Student: The target is UPF0102 protein G1C96_0045 from Bifidobacterium: MDTITSAAFTPVSPPALDLAAIALARRELTPRQLGRAGEDYAAEWLIRRGWRIIDRNWRSRYGELDLVALDANREIVFVEVKTRRSTDQGSPQAAVDGRKQSNLRRAAMEWLLADEHHVPHRGTRFDVVAILMTPSGPQVTHIPGAF
The starting binder is an 87-residue minibinder: SRIDMLFERLDRDDPESREEFRREAKRIFEELVERIAERERAGGGSPESIAAINRLRDIVMNAYSAYVYVGTGDSEELRAALRELLE

Folding the sequences together gives this model.
């Protein structure tokens, strides 16, 4: 048996998703830091599924878009990310109330019409990515067209 | 009517300048965005009013996508929504 095969090594780096999971699992995160880490994890989770992240934490006078992404079907998806620890009271809420929905739509319209955002696409939608941090790792619920 | 004039702008199938089409479409949809915001500010904020406004936003966003990136965005559904929004 040869000690070295002719097969080329496969480049192995820590998957960005695994690094984001480690960051998300830190126990001393403030609520703001937990939200940021959850957004980073959601972004890597979507990238692994073939999505392209176009923008992050884009601010408008109406609100902030957590993630703007292009999915595998060439739709622009505005992703709201919700993150909770399993030790927090209650389950992560996937629902987005009506005023938040209006603010997100206002921000999305502004994003689409900005001169710097000329991104060919077939349509738009709003998704929720809910992340529950458990002792066994992040548990993701992805809700396409959530609102 | 204003609706007819808006559709003449949206129906412009001028191969002379794709960039000119995009800029004109963008200007029209920016006006629609502002009219939606004005209508929302005038509304009472009920769940039904908010839902109706958000439905119009969805129509406008997807019409912009269709008009600018897929081809023409004209449809009876778009025309009906624009009449509801602007009149």
């Amino acid at each position: 048996m040869d000690t070295i095969t002719s097969a080329a090594f496969t480049p192995v780096s820590p998957p960005a998703l695994d690094l984001a999971a480690i960051a998300l699992a830190r126990r001393e995160l403030t609520p703001r830091q937990l939200g940021r880490a959850g957004e980073d994890y959601a972004a890597e989770w979507l990238i692994r599924r073939g999505w392209r992240i176009i923008d992050r934490n884009w601010r408008s006078r109406y609100g902030e878009l957590d993630l703007v992404a292009l999915d595998a079907n060439r739709e622009i998806v505005f992703v709201e990310v919700k993150t909770r620890r399993s030790t927090d009271q209650g389950s992560p809420q996937a629902a987005v109330d009506g005023r938040k929905q209006s603010n997100l739509r206002r921000a999305a319209m502004e994003w689409l019409l900005a001169d710097e955002h000329h991104v060919p696409h077939r349509g738009t939608r709003f998704d929720v990515v809910a992340i529950l941090m458990t002792p066994s790792g992040p548990q993701v619920t992805h809700i396409p067209g959530a609102f | 009517s204003r609706i007819d004039m808006l559709f003449e702008r949206l129906d412009r199938d001028d191969p002379e300048s794709r960039e000119e089409f995009r800029r004109e479409a963008k200007r029209i949809f920016e006006e629609l965005v502002e009219r939606i915001a004005e209508r929302e500010r005038a509304g009472g904020g009920s769940p039904e009013s908010i839902a109706a406004i958000n439905r119009l936003r969805d129509i406008v966003m997807n019409a912009y996508s269709a008009y600018v990136y897929v081809g023409t965005g004209d449809s009876e559904e778009l025309r009906a929504a624009l009449r509801e929004l602007l009149e």
Where do they meet?

Tutor: Binder helices 2 and 3 lie against the target's helix spanning G98 to L113, the following loop, and strand residues T124 and F126. All structures and binding outcomes here are computed from modelled interfaces, not measured.

Student: The first trial is N54E. In helix 3, N54 hydrogen-bonds to target S102 and touches target R105. What is expected relative to the starting design?

Tutor: Binding is likely much impaired. No reliable placement emerges, so the contacts offer no explanation.

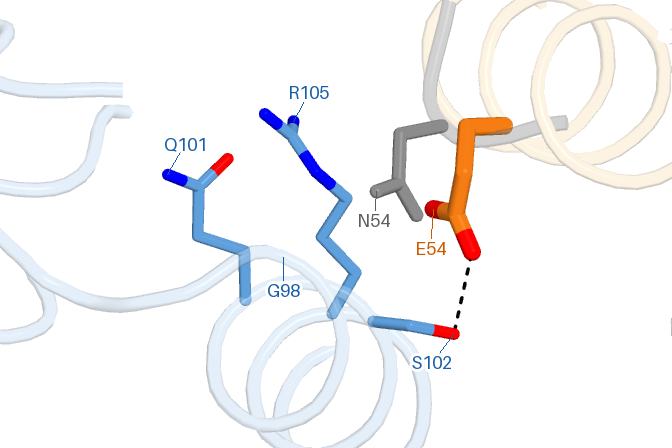
N54E near target S102 and R105, with the old side chain gray, the new one orange and target residues blue. Each close-up shows one of several predicted models, with close polar atoms joined by dashes; some don't hold up in repeat predictions, and the text doesn't count them.

Student: Are N54Q and R57A together better, worse or the same? R57, also in helix 3, touches target R105 and M109, near the like-charged R106.

Tutor: Far worse, by prediction. Q54 keeps N54's contacts and bonds to target G98's backbone, while A57 still reaches target R105 and M109. The contacts don't explain the drop.

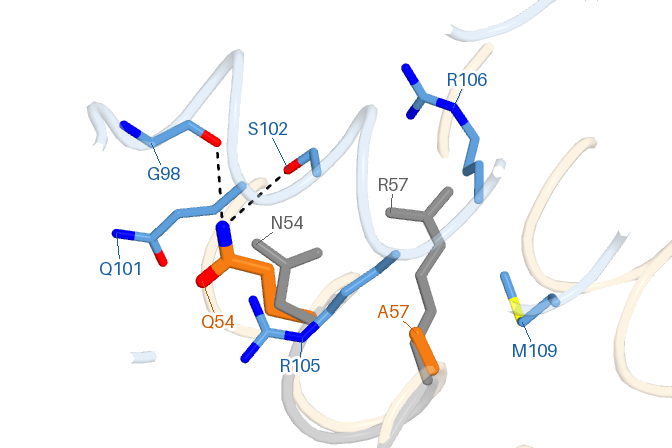
N54Q and R57A near target G98, S102, R105 and M109.

Student: Might E30D with G45P bind more poorly? E30 in helix 2 grazes target L113, and loop residue G45 has no lasting contact.

Tutor: Yes, much poorer binding is expected, with no dependable pose. Aspartate suits helices poorly and proline restricts loops, so either could be responsible.

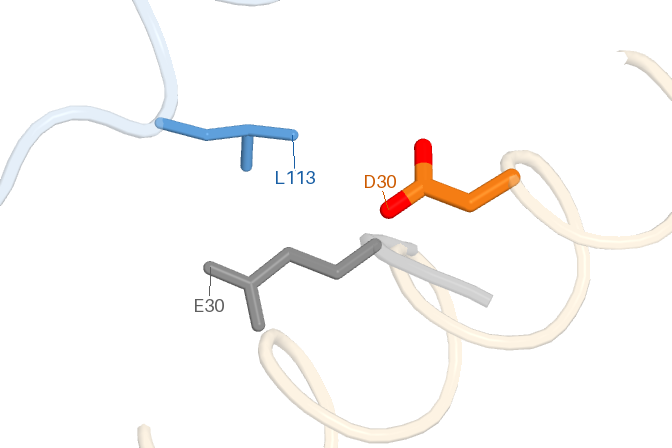
E30D near target L113, with the variant overlaid on the earlier pose.

Student: Is binding gained or reduced with M61S and N62K? In helix 3, M61 rests against target R105, A108, M109, L112 and F126, and N62 bonds to target T124's backbone.

Tutor: Greatly reduced, in the prediction, and the pose is uncertain. Small, polar serine may leave that hydrophobic patch uncovered, though K62 could also contribute.

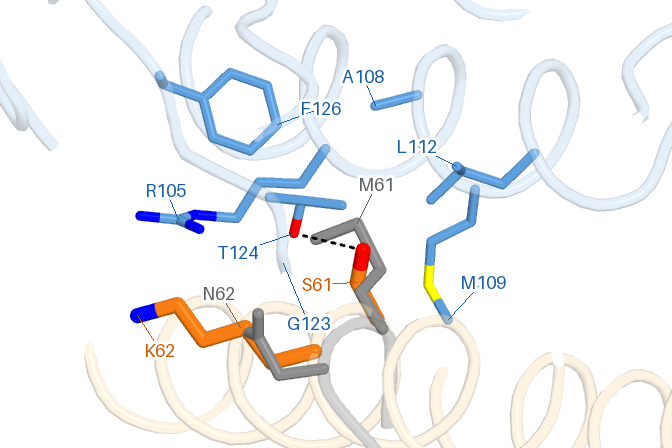
M61S and N62K near target M109, L112, T124 and F126.

Student: Is S65A favourable or unfavourable? S65, in helix 3, hydrogen-bonds to target H121.

Tutor: Neither; it is predicted to be neutral. Alanine touches target H121 and R122, so the hydrogen bond seems dispensable.

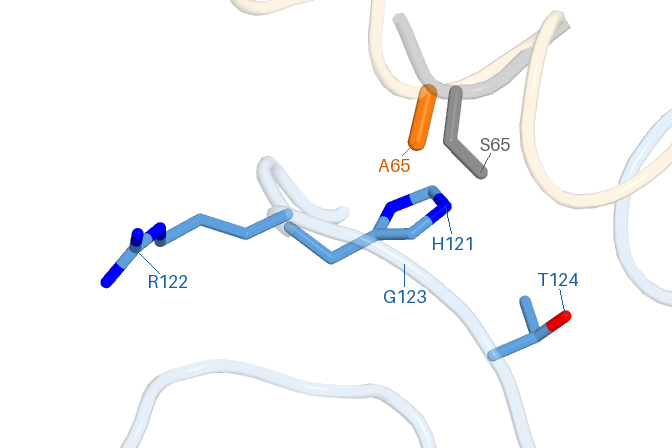
S65A near target H121 and R122.

Student: What is expected of N54D with R57M, replacing the pair beside target S102, R105 and M109?

Tutor: Binding is likely impaired. D54 adds a salt bridge to target R105 and M57 keeps R57's packing, but binder M61 loses target R105 and A108. Every variant replacing N54 falls behind, suggesting asparagine suits the spot, although only N54E isolates it.

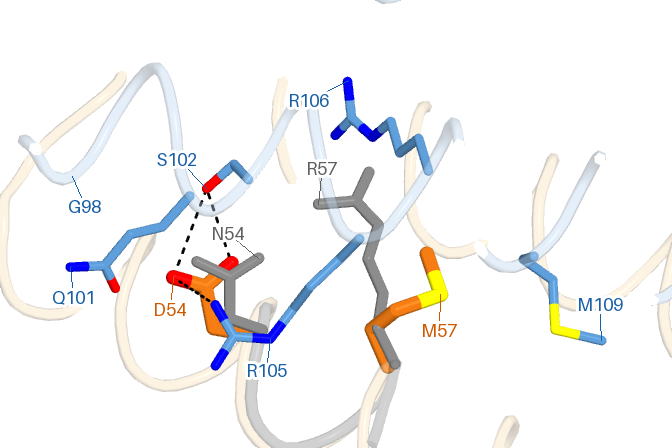
N54D and R57M near target S102, R105 and M109.

Student: How do E30R and V33A compare? In helix 2, E30 brushes target L113 and V33 touches target M109.

Tutor: Better, as modelled, and this becomes the best design so far. R30 lies against target L113, bonds to its backbone and forms a salt bridge with target D115. Binder K26 gives up those bonds for the backbones of target A114 and H117, and A33 still touches target M109. Better pairing with the loop may help, but neither substitution is isolated.

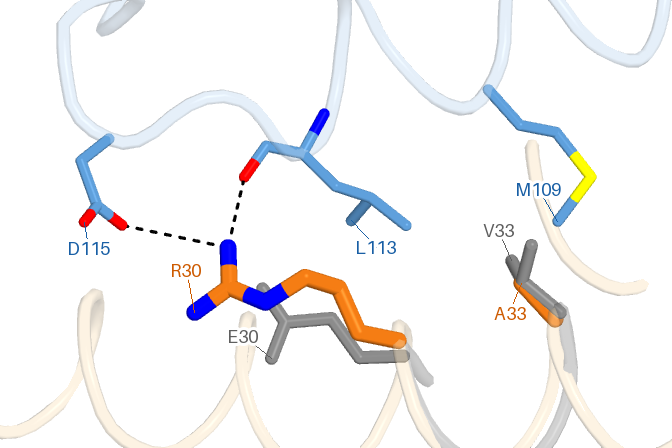
E30R and V33A near target M109, L113 and D115.

Student: Carrying both forward, might Y64I bind more poorly? Y64, in helix 3, leans on target L113.

Tutor: No; predicted binding is similar. Isoleucine meets target L112 and L113, so hydrophobic contact may suffice without a ring. Y64 stays.

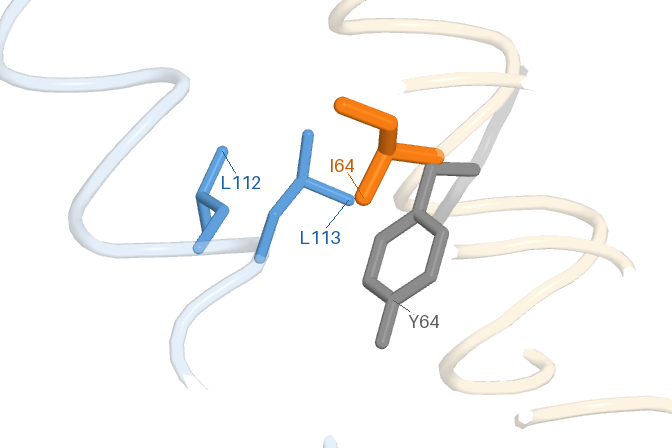
Y64I near target L112 and L113.

Student: Is binding gained or reduced with I3V? I3, in helix 1, has no regular target contact.

Tutor: Neither; it is computed as about unchanged. Valine also stays clear of the target, and I3 is retained.

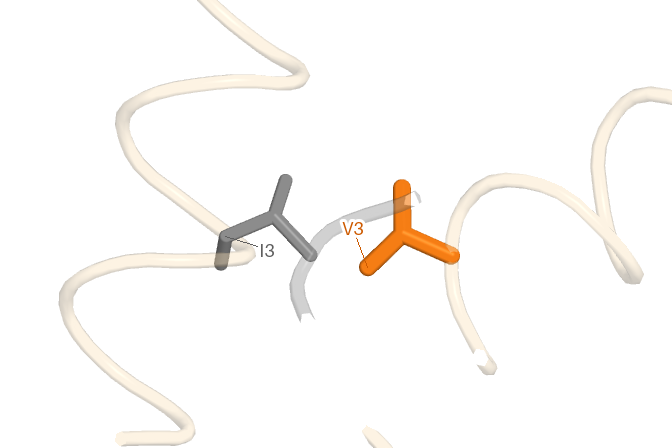
I3V, with the old binder overlaid on the new pose and no target residue close enough to draw.

Student: Is A81L favourable or unfavourable? A81, in helix 4, has no regular target contact either.

Tutor: Favourable, by prediction, making this the best design so far. Leucine adds no lasting target contact, so the interface doesn't explain it. It might steady the binder's fold.

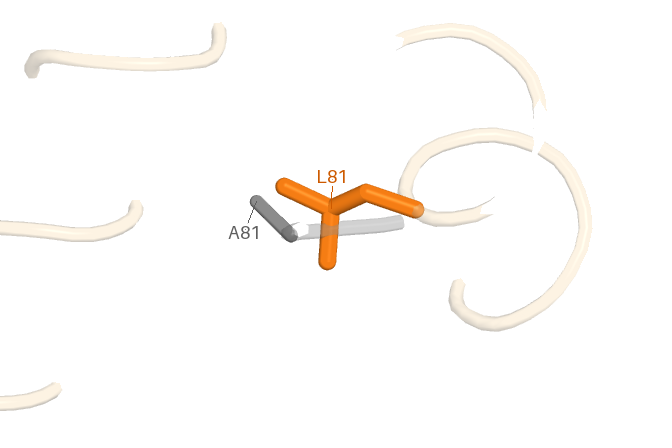
A81L, with no target residue close enough to draw.

Student: With L81 included, what is expected of R30K? R30 engages target L113 and D115.

Tutor: Binding is likely comparable. Lysine loses the backbone bond but keeps the packing and salt bridge, suggesting that bond is optional. R30 stays.

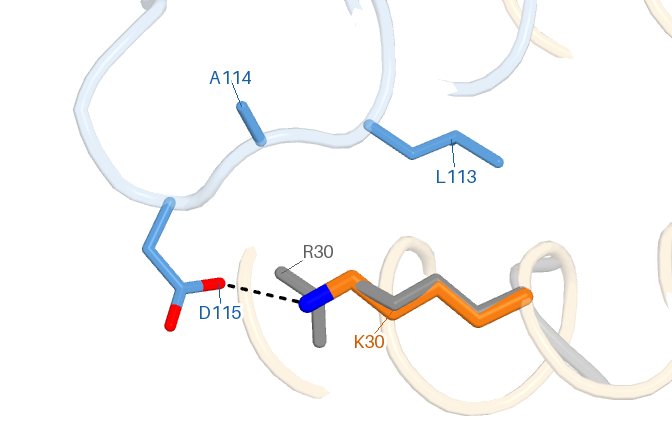
R30K near target L113 and D115.

Student: How do I28F and Y69F compare? I28 in helix 2 has no lasting target contact. Y69 in helix 3 covers target H118 through H121 and hydrogen-bonds to H118.

Tutor: Worse, as predicted. F69 keeps the packing but loses the bond, so the hydroxyl may matter. F28 remains off the target, but could disturb the fold.

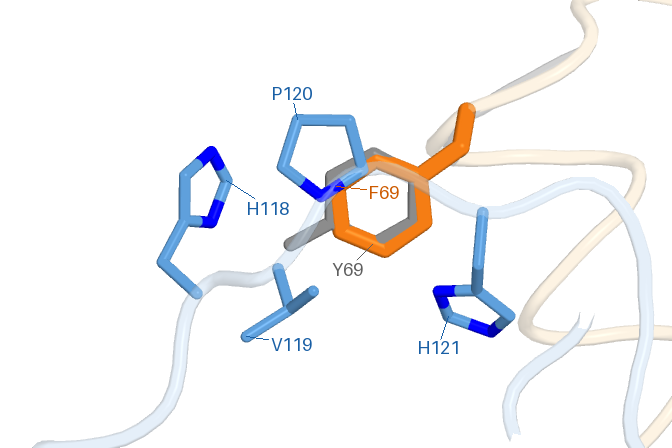
Y69F near target H118, V119, P120 and H121.

Student: Might R30Y with R57K bind more poorly? R30 pairs with target D115, and R57 now bonds to target S102 and touches R105, R106 and M109.

Tutor: No; similar binding is expected, so neither is kept. Y30 loses the salt bridge but touches target L113 and bonds to target R61. K57 retains target S102, R105 and M109, and binder E34 pairs with target R106. These contacts may compensate.

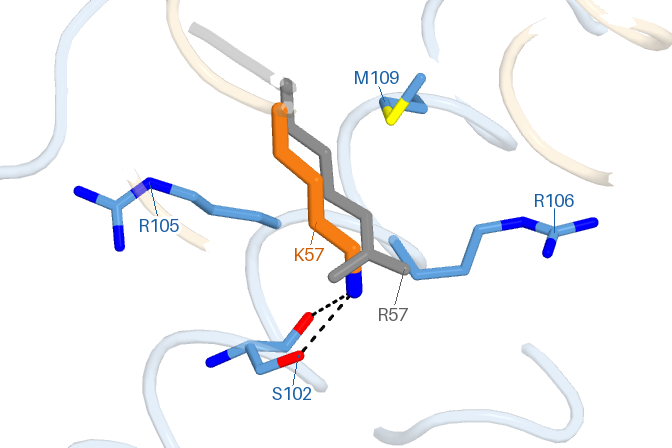
R57K near target S102, R105, R106 and M109.

Student: Is binding gained or reduced with Y69R, replacing the ring across target H118 through H121?

Tutor: Sharply reduced, in the model. Arginine abandons that stretch for target R122 and its backbone, and binder R22 and K26 lose contacts too. The tyrosine probably anchors the loop.

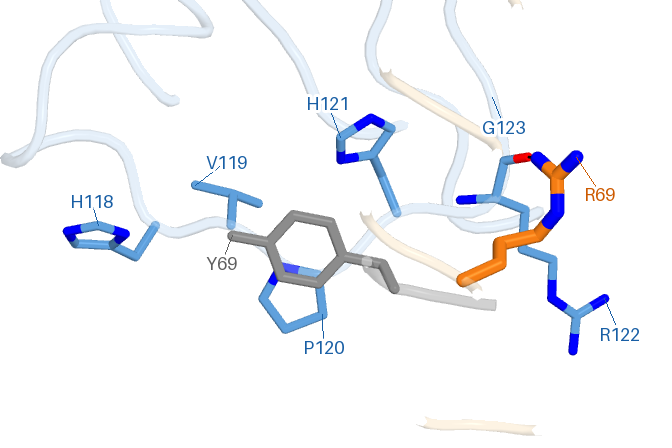
Y69R near target H118 through G123.

Student: Is R30P favourable or unfavourable, given R30's bonds to target L113 and D115?

Tutor: It is predicted to be unfavourable. Proline touches target L113 but makes neither bond, and binder R22 and K26 lose contacts. Since the tyrosine variant copes without the salt bridge, a distorted helix 2 may contribute.

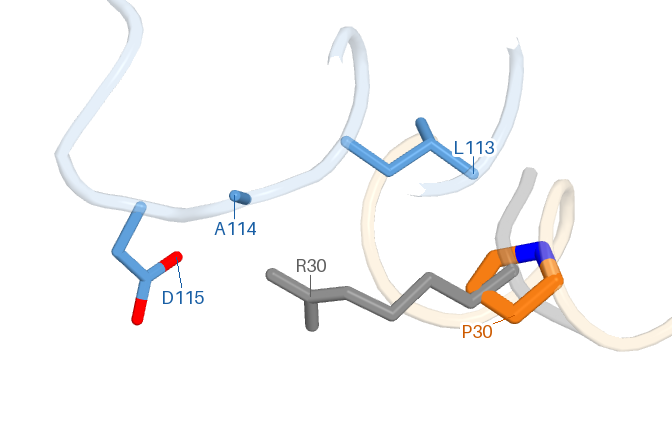
R30P near target L113, A114 and D115.

Student: What is expected of M61I? M61 now touches target A108, M109, L112 and F126.

Tutor: Binding is likely comparable, and M61 stays. Isoleucine contacts target M109 and T124. Together with the serine variant, this suggests that hydrophobic bulk matters more than exact shape.

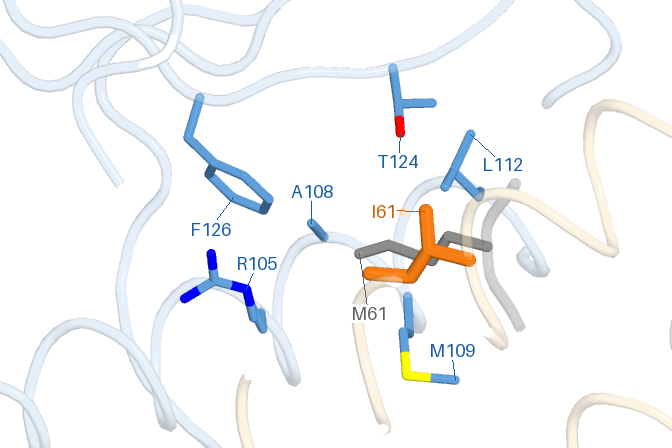
M61I near target A108, M109, L112, T124 and F126.

Student: How do R22Y and D58R compare? R22 in helix 2 touches target H118, and D58 in helix 3 forms a salt bridge with target R105.

Tutor: Worse, by prediction. Y22 keeps its contact, while R58 puts a positive charge beside target R105. Repulsion replacing attraction is a plausible cause, though it isn't isolated.

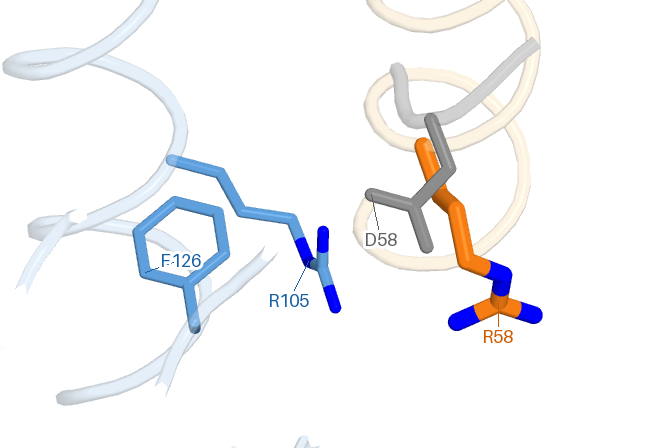
D58R near target R105 and F126.

Student: Might R30F with E34T bind more poorly? R30 engages target L113 and D115, and E34 in helix 2 pairs with target R61.

Tutor: Yes, poorer binding is expected. F30 only skims target L113 and T34 has no lasting contact. Losing both salt bridges without new polar contacts may explain it.

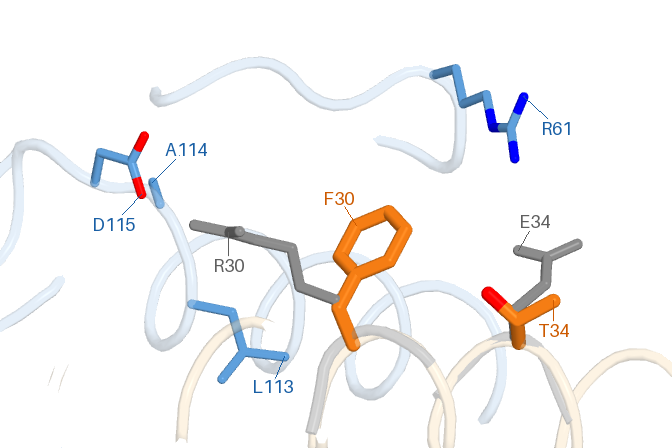
R30F and E34T near target R61, L113 and D115.

Student: Which design is best overall, and what does this target want?

Tutor: The best carries E30R, V33A and A81L, and its predicted binding is far better than the start's, with a confidently modelled interface: SRIDMLFERLDRDDPESREEFRREAKRIFRELAERIAERERAGGGSPESIAAINRLRDIVMNAYSAYVYVGTGDSEELRALLRELLE

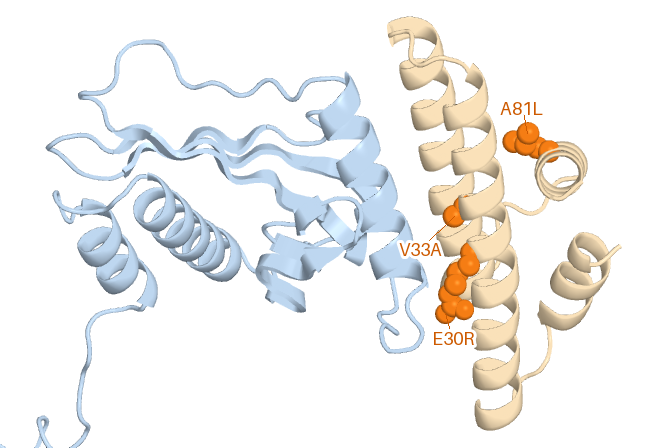
The final complex, with the target pale blue, the binder pale orange and the changed side chains as orange spheres.

Tutor: The predictions favor hydrophobic cover for target M109, L112 and L113, with methionine or isoleucine at binder position 61 and tyrosine or isoleucine at 64. They favor tyrosine at 69 across the target's H118 to H121 loop, and asparagine at 54 beside target S102. Complementary charges appear useful: D58 for target R105, E34 for target R61, and arginine or lysine at 30 for target D115, although tyrosine at 30 is tolerated alongside K57. Away from the interface, they favor leucine at 81.

They argue against glutamate at 54, arginine at 69 and proline at 30. Less certainly, since these come from paired substitutions, they discourage a small polar residue at 61, a positive charge at 58 and removing Y69's hydroxyl.